# A nanobody against a chytrid rhodanese domain

The starting design was a 118-residue nanobody set against a rhodanese domain-containing protein from the Chytriomycetaceae. Every structure and effect on binding described here is a computed estimate, not a measurement.

Target: MWSSQSAPTLEPEELADWMRDPSKKPNVDYLVVDVRDEDFIGGHISKALNVPSKDFHKDPSSFAAQLAAPKKVVFHCALSQVRGPKAANAYLRDVVAATGSNQQVYVLQGGFTSWQLRYGKDASLTENYDEELWKHNY

Starting nanobody: EVQLVESGGGLVQPGGSLRLSCTASGMDSIYSELGWYRQAPGNQRELAATISDDGDTYYADSVKGRFTISRDKNTVYLQMNSLKPEDTAVYYCHLDIITPRLFEVQYWGQGTQVTVSS

This is the structural model for those sequences.
Amino acid sequence: MWSSQSAPTLEPEELADWMRDPSKKPNVDYLVVDVRDEDFIGGHISKALNVPSKDFHKDPSSFAAQLAAPKKVVFHCALSQVRGPKAANAYLRDVVAATGSNQQVYVLQGGFTSWQLRYGKDASLTENYDEELWKHNY
Amino acid sequence: EVQLVESGGGLVQPGGSLRLSCTASGMDSIYSELGWYRQAPGNQRELAATISDDGDTYYADSVKGRFTISRDKNTVYLQMNSLKPEDTAVYYCHLDIITPRLFEVQYWGQGTQVTVSS
């Protein structure tokens, strides 16, 4: 029987709704963890924390204190196909399950690549956006 | 031009073993992760295992302890032991890279059938 212990995906629109909801506070109700490595360029989701996947996977538990405060933690990379899910599932097993935390862990569907297409120009949702970078590379 | 060449699928009885291989060629990357996804009939494609170019591995809970992924440069292997009927699926080689232009790009193999049946 297959295990069902993996982080569910979260649609970009739903995350945007959380960020626009005045009753929800960053690093209290939610935190976005961007695990891009050298490809952490061209902008990022507002108030996201960059934890490069290479660093995260060496010891996921070492990030427990830094990521412990929010009720919901949302992991992503550029495409959310490999690094994002890998980081989210490691956190779920090595931190949330290991400590009995009530945190909910998600993977942002489509990563930053999908996010910037819809929300890149929205300064309340995206910081340091480089539209020219994305126009020339996709 | 990136090419993925897979092999090793087949029919095996429950409890048996198979070894998949996949060779990636033609890529220009600063980071690469090779791996295997699988898709059973009527289901979504799911990640089974990956290995990065520096040797970090990941396994889905459903295969952990039974499957072993390994890598020699651009060739990835999946040793599948203690196979169960639930492992029956098409297994796809998957390549995820960061290019020198700092973009993430992914490629898929054509798939190889694994059937576990008594």

Residues are numbered sequentially along each chain, not by an antibody scheme. The nanobody's CDR3 lay across the target's acidic loop around Asp39 and its loop from Ala78 to Val82, reaching as far as Trp134 and Asn137. CDR1, CDR2 and the nearby framework faced helices bearing the target's Lys54, Lys86 and Arg93. Each step altered the best design so far, called the parent sequence.

## The CDR2 edge and CDR3

The first step, D56L/L102K, replaced the binder's Asp56, which only grazed the target's His57 and Lys86, and Leu102, which rested against Glu38 and Ile41. After these replacements, the predicted affinity was higher. Leu56 settled against His57 and Lys58, while Lys102 kept leucine's partners. Added nonpolar contact or a positive charge beside the acidic loop could have helped, but their shares cannot be separated. Both were carried forward.

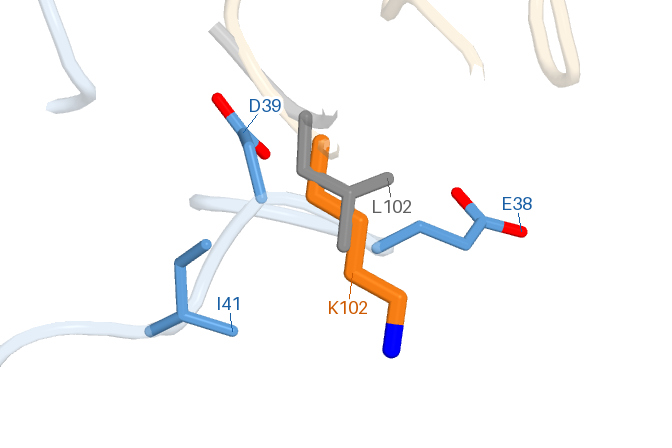
L102K near the target's Glu38, Asp39 and Ile41, with the old side chain in gray, the new one in orange and target residues in blue. Throughout, dashed lines are the polar contacts of just the one model drawn; the description keeps to bonds found in a majority of the models.

Next came Q106L, at a CDR3 glutamine that now only brushed the target's Leu79, Gln81 and Val82. Set against the parent sequence, the variant was a stronger binder in the model. Leucine lay against Gln81 and Val82, probably covering this partly nonpolar patch better than an amide could. It was kept.

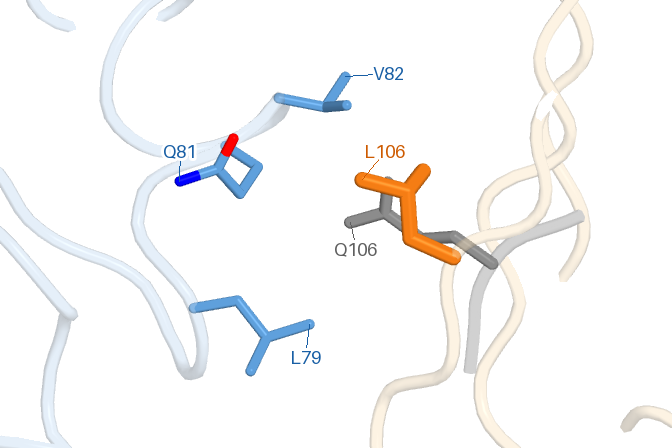
Q106L beside the target's Leu79, Gln81 and Val82.

Y58L/L106V changed that leucine together with CDR2's Tyr58, which leaned on the target's Lys86. Built from the parent sequence, this variant was predicted to be much the weaker binder. Leu58 still met Lys86, but Val106 touched only Val82. Either the shorter reach at 106 or the missing ring at 58 could have been responsible.

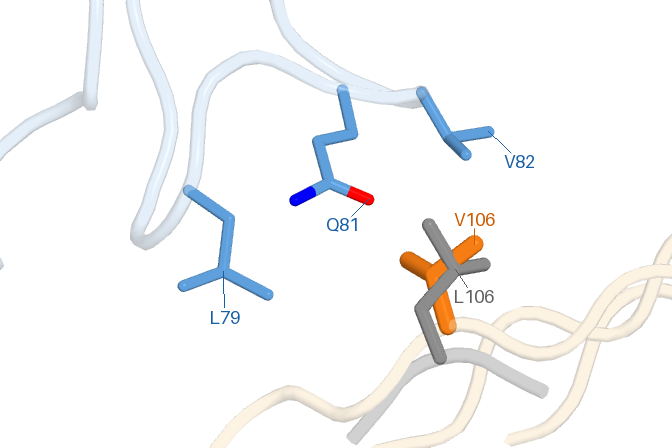
L106V with the target's Leu79, Gln81 and Val82.

E104Q removed the charge from a CDR3 glutamate that formed a salt bridge with the target's Arg83, lay along Ala78 and Leu79, and sat near the like-charged Asp39. Carrying it, the nanobody was expected to bind worse than the parent sequence. Glutamine preserved the loop contacts, including a hydrogen bond to the Leu79 backbone, but offered Arg83 only a neutral hydrogen bond. That may have been a poorer fit, though the contacts alone do not establish charge as the cause.

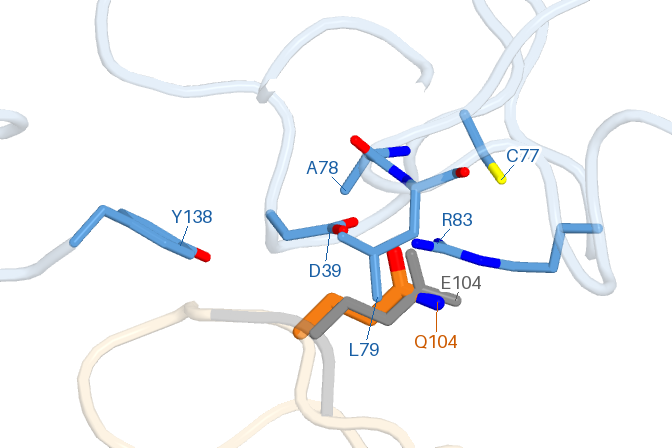
E104Q among the target's Asp39, Ala78, Leu79, Arg83 and Tyr138.

H94N/L106R altered the binder's His94, which touched the target's Val82, and Leu106, which touched Gln81 and Val82. With both in place, affinity was predicted to fall sharply. The variant could not be placed reliably on the target, so there were no new contacts to read. Polar replacements may have been unwelcome around the valine, but neither was tested alone.

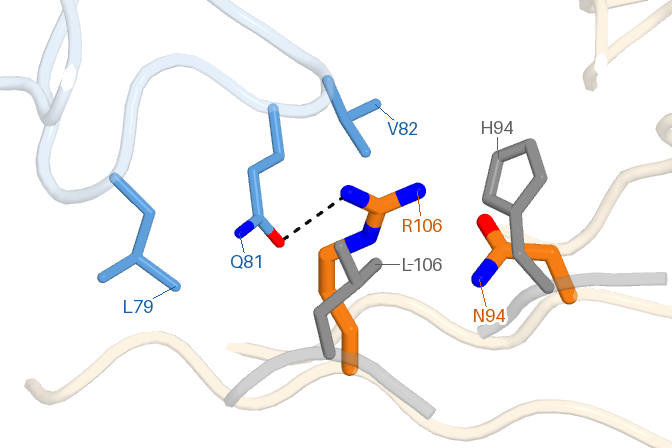
H94N/L106R near the target's Leu79, Gln81 and Val82.

## Around the target's Lys86

Y58Q replaced only the binder's tyrosine lying against Lys86. After this replacement, the computed affinity was lower. Glutamine still touched Lys86 and hydrogen-bonded to His57, while the bond from the binder's Arg101 to the target's Asn137 disappeared. A broad ring probably supports the lysine's aliphatic stem better than a flexible amide does.

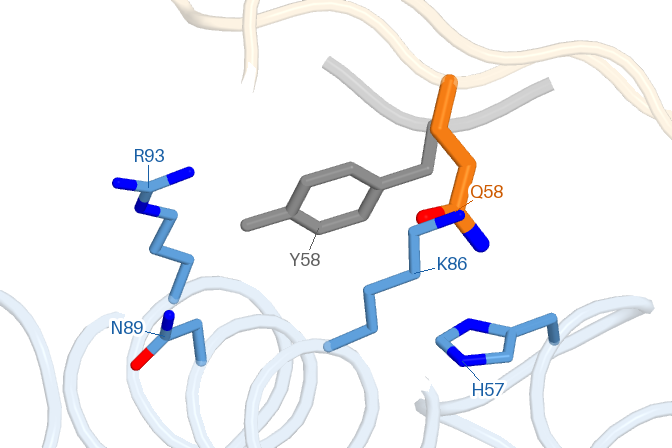
Y58Q with the target's His57, Lys86, Asn89 and Arg93.

E33D shortened the CDR1 acid that formed a salt bridge with Lys86. Against the parent sequence, this variant was modelled as a stronger binder. The bridge survived, the binder's Tyr31 reached Arg83, and Glu104 gained a hydrogen bond to the Ala78 backbone, although Arg101 lost its bond to Asn137. The shorter acid perhaps let the surrounding loops seat more snugly. Asp33 joined the parent sequence.

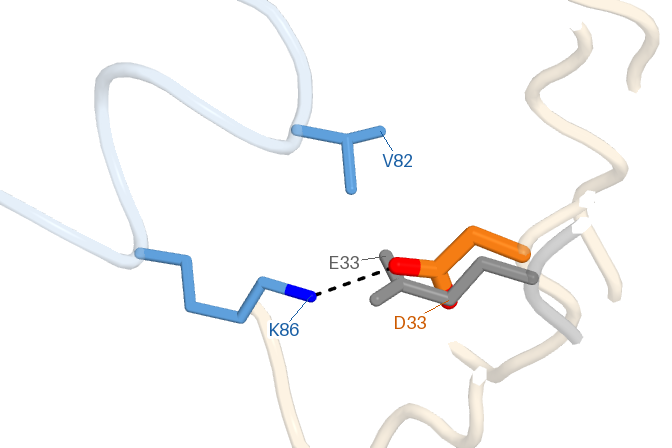
E33D beside the target's Val82 and Lys86.

T50K replaced a CDR2 threonine that hydrogen-bonded to the same lysine. Made from the updated parent sequence, the variant was by far the weaker binder in the prediction. No dependable binding arrangement emerged. A long, positive side chain would plausibly crowd this spot and repel Lys86.

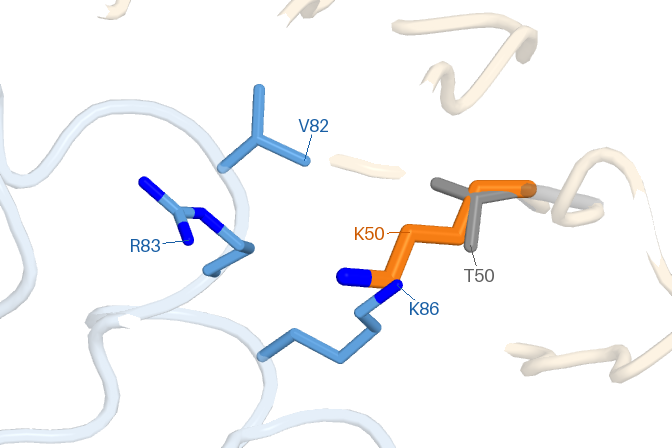
T50K, laid onto the earlier design's pose, with the target's Val82, Arg83 and Lys86.

## Along CDR2

D54S changed a binder aspartate with no persistent target contact. Carrying it, the nanobody was predicted to bind much like the parent sequence. Serine found no lasting partner either, consistent with a position outside the working interface. Asp54 stayed.

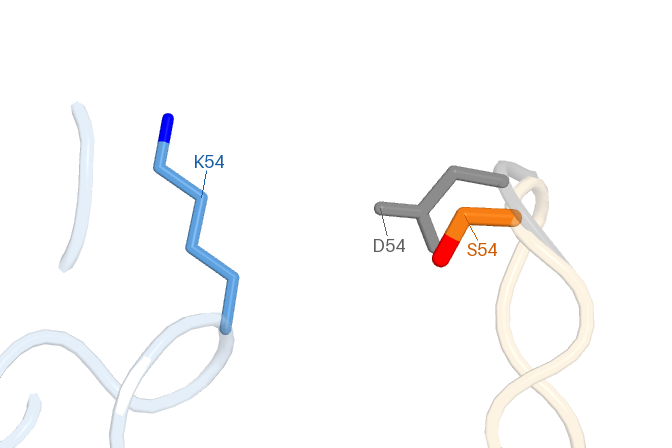
D54S near the target's Lys54.

L56F enlarged the binder's leucine resting on the target's His57 and Lys58. With phenylalanine there, affinity was expected to hold roughly steady. The ring kept His57 and exchanged Lys58 for Lys86, suggesting that either hydrophobic side chain could serve. Leucine was retained.

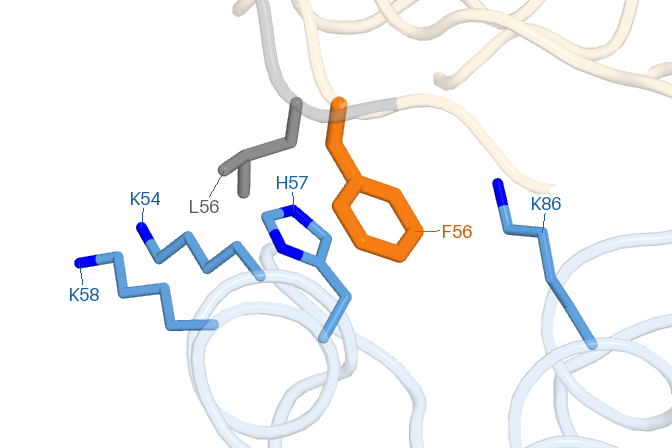
L56F among the target's Lys54, His57, Lys58 and Lys86.

Y59D altered a binder residue whose backbone hydrogen-bonded to the target's Arg93. After the replacement, predicted affinity was about the same. The bond persisted, as one would expect of a contact that does not use the side chain. The parent sequence kept Tyr59.

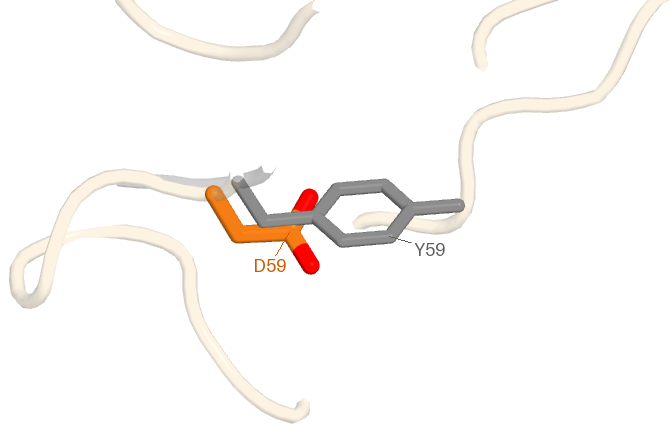
Y59D, with no target residue close enough to be drawn.

## The C-terminal patch and the Lys86 helix

F103I replaced the CDR3 phenylalanine that spread across the target's Leu133, Trp134, Asn137 and Tyr138. Set against the parent sequence, the variant was a roughly equivalent binder in the model. Isoleucine reached only Asn137 and Tyr138, so the ring's wider coverage apparently added little. Phe103 nevertheless remained.

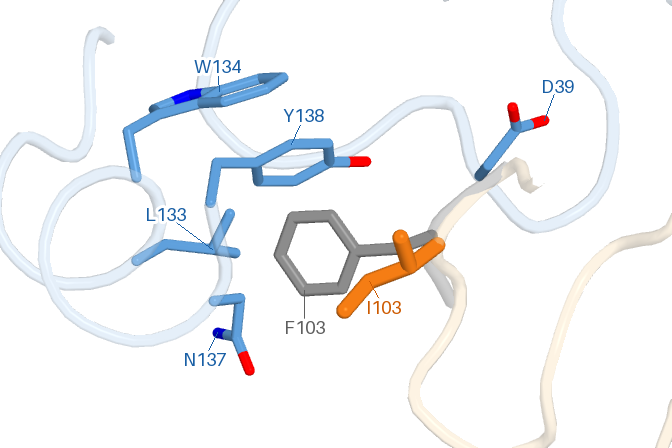
F103I with the target's Leu133, Trp134, Asn137 and Tyr138.

Y58Q was then tried in the parent sequence containing Asp33, where the tyrosine still lay against the target's Lys86. This variant was computed to be much the weaker binder. Glutamine again bonded to His57, but the binder's Tyr31, Tyr37 and Leu47 lost their respective contacts with Arg83, Gln81 and Lys86. The ring may therefore help seat this whole face of the nanobody.

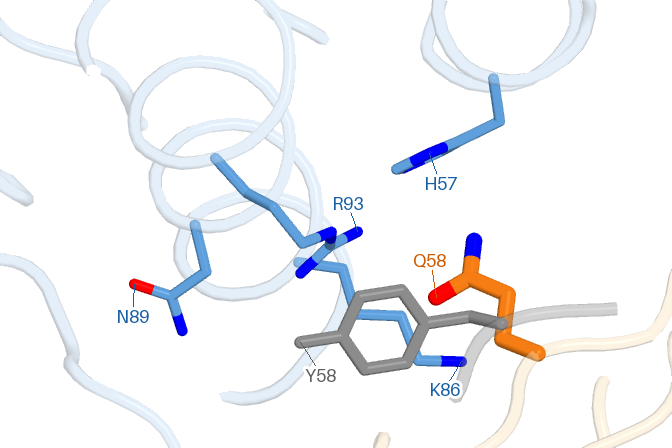
Y58Q beside the target's His57, Lys86, Asn89 and Arg93.

## Between the target's Arg83 and its acidic loop

E104I replaced the binder's glutamate that bridged to Arg83, hydrogen-bonded to the Ala78 and Leu79 backbone, and used its own backbone to bond with Tyr138. Carrying isoleucine, the nanobody was predicted to bind far worse than the parent sequence. It still touched Ala78 and Leu79, but all those polar links vanished. Nonpolar bulk was probably a poor substitute in a site lined with hydrogen-bonding groups.

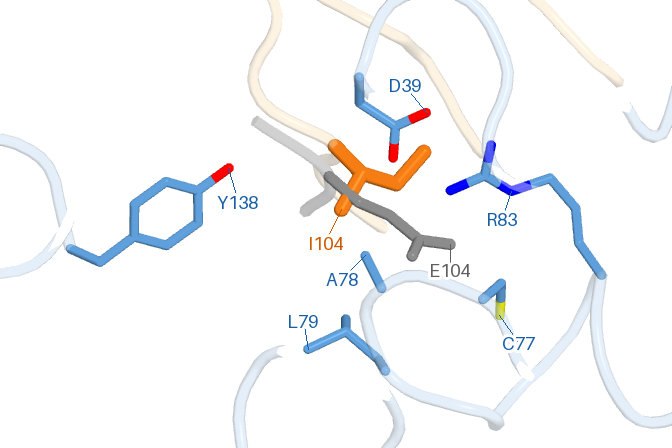
E104I among the target's Asp39, Ala78, Leu79, Arg83 and Tyr138.

E104N put a short amide in place of the same glutamate, the partner of Arg83 and the loop backbone. With it, affinity was expected to stay about level. Asparagine hydrogen-bonded to Arg83 and kept the Tyr138 link, losing the bonds to the loop backbone but also the like-charge encounter with Asp39. A negative charge thus seemed dispensable. The contacts do not explain why asparagine fared better than glutamine, which was tested in an earlier parent sequence. Glu104 was retained.

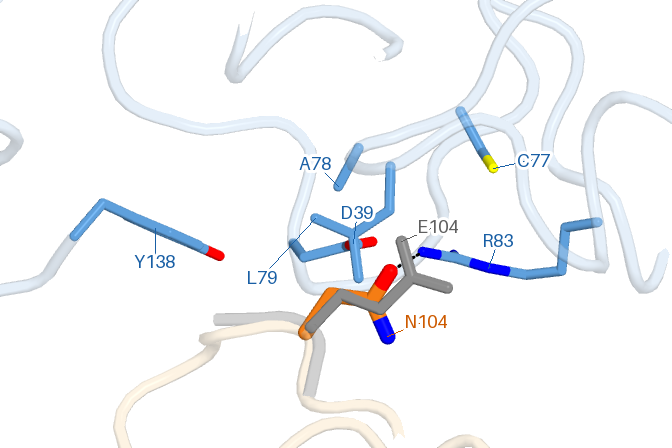
E104N with the target's Asp39, Ala78, Leu79, Arg83 and Tyr138.

I98E replaced the CDR3 isoleucine that lay against the target's Asp39 and Arg83. After this replacement, the modelled affinity was far lower. Glutamate hydrogen-bonded to the Glu38 backbone but sat close to the acidic side chains of Asp37, Glu38 and Asp39, and the binder's Ile30 and Tyr31 lost contact with Glu38 and Arg83, respectively. Repulsion, along with lost nonpolar contact, was the likely cost.

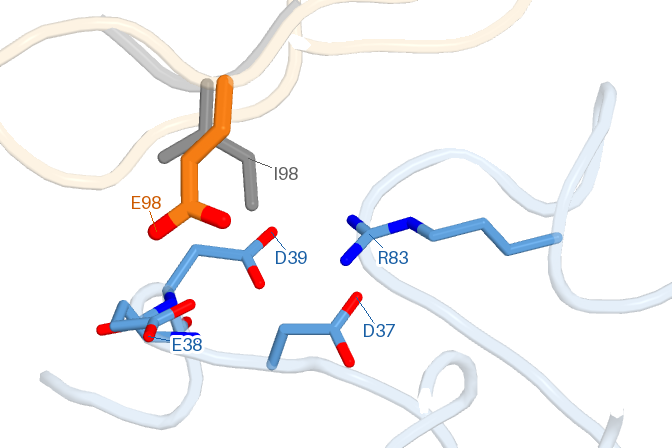
I98E near the target's Asp37, Glu38, Asp39 and Arg83.

## What the target wants

The best design carried E33D/D56L/L102K/Q106L. It was predicted to bind far better than the starting nanobody, with a confidently modelled interface.

Final nanobody: EVQLVESGGGLVQPGGSLRLSCTASGMDSIYSDLGWYRQAPGNQRELAATISDDGLTYYADSVKGRFTISRDKNTVYLQMNSLKPEDTAVYYCHLDIITPRKFEVLYWGQGTQVTVSS

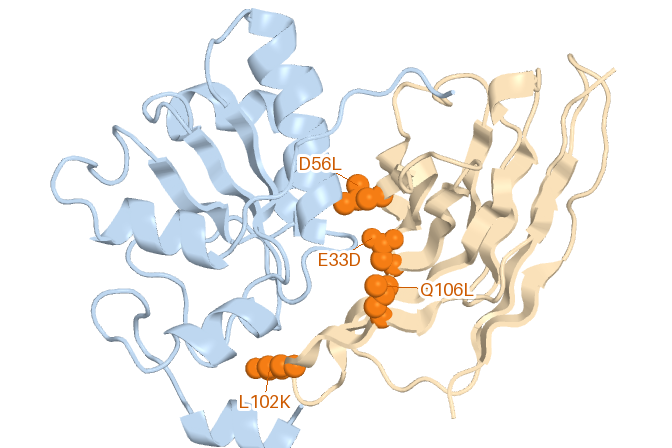
The whole final complex, with the target in pale blue, the binder in pale orange and side chains that differ from the start as orange spheres.

The predictions favor surrounding the target's Lys86 with a short acid at binder position 33, threonine at 50 and tyrosine at 58. At 104 they favor a polar partner for Arg83, with glutamate or asparagine serving about equally. Leucine suits 106, against the loop bearing Gln81 and Val82, and either leucine or phenylalanine suits 56, against His57. Beside the acidic loop they favor keeping isoleucine at 98; lysine at 102 is compatible, though its own contribution was never isolated. Positions 54, 59 and 103 each tolerated the replacement tried.

The predictions argue against lysine at 50, glutamine at 58, glutamate at 98, and isoleucine or glutamine at 104. The pairs Y58L/L106V and H94N/L106R are also best avoided, although neither result can be pinned on a single replacement.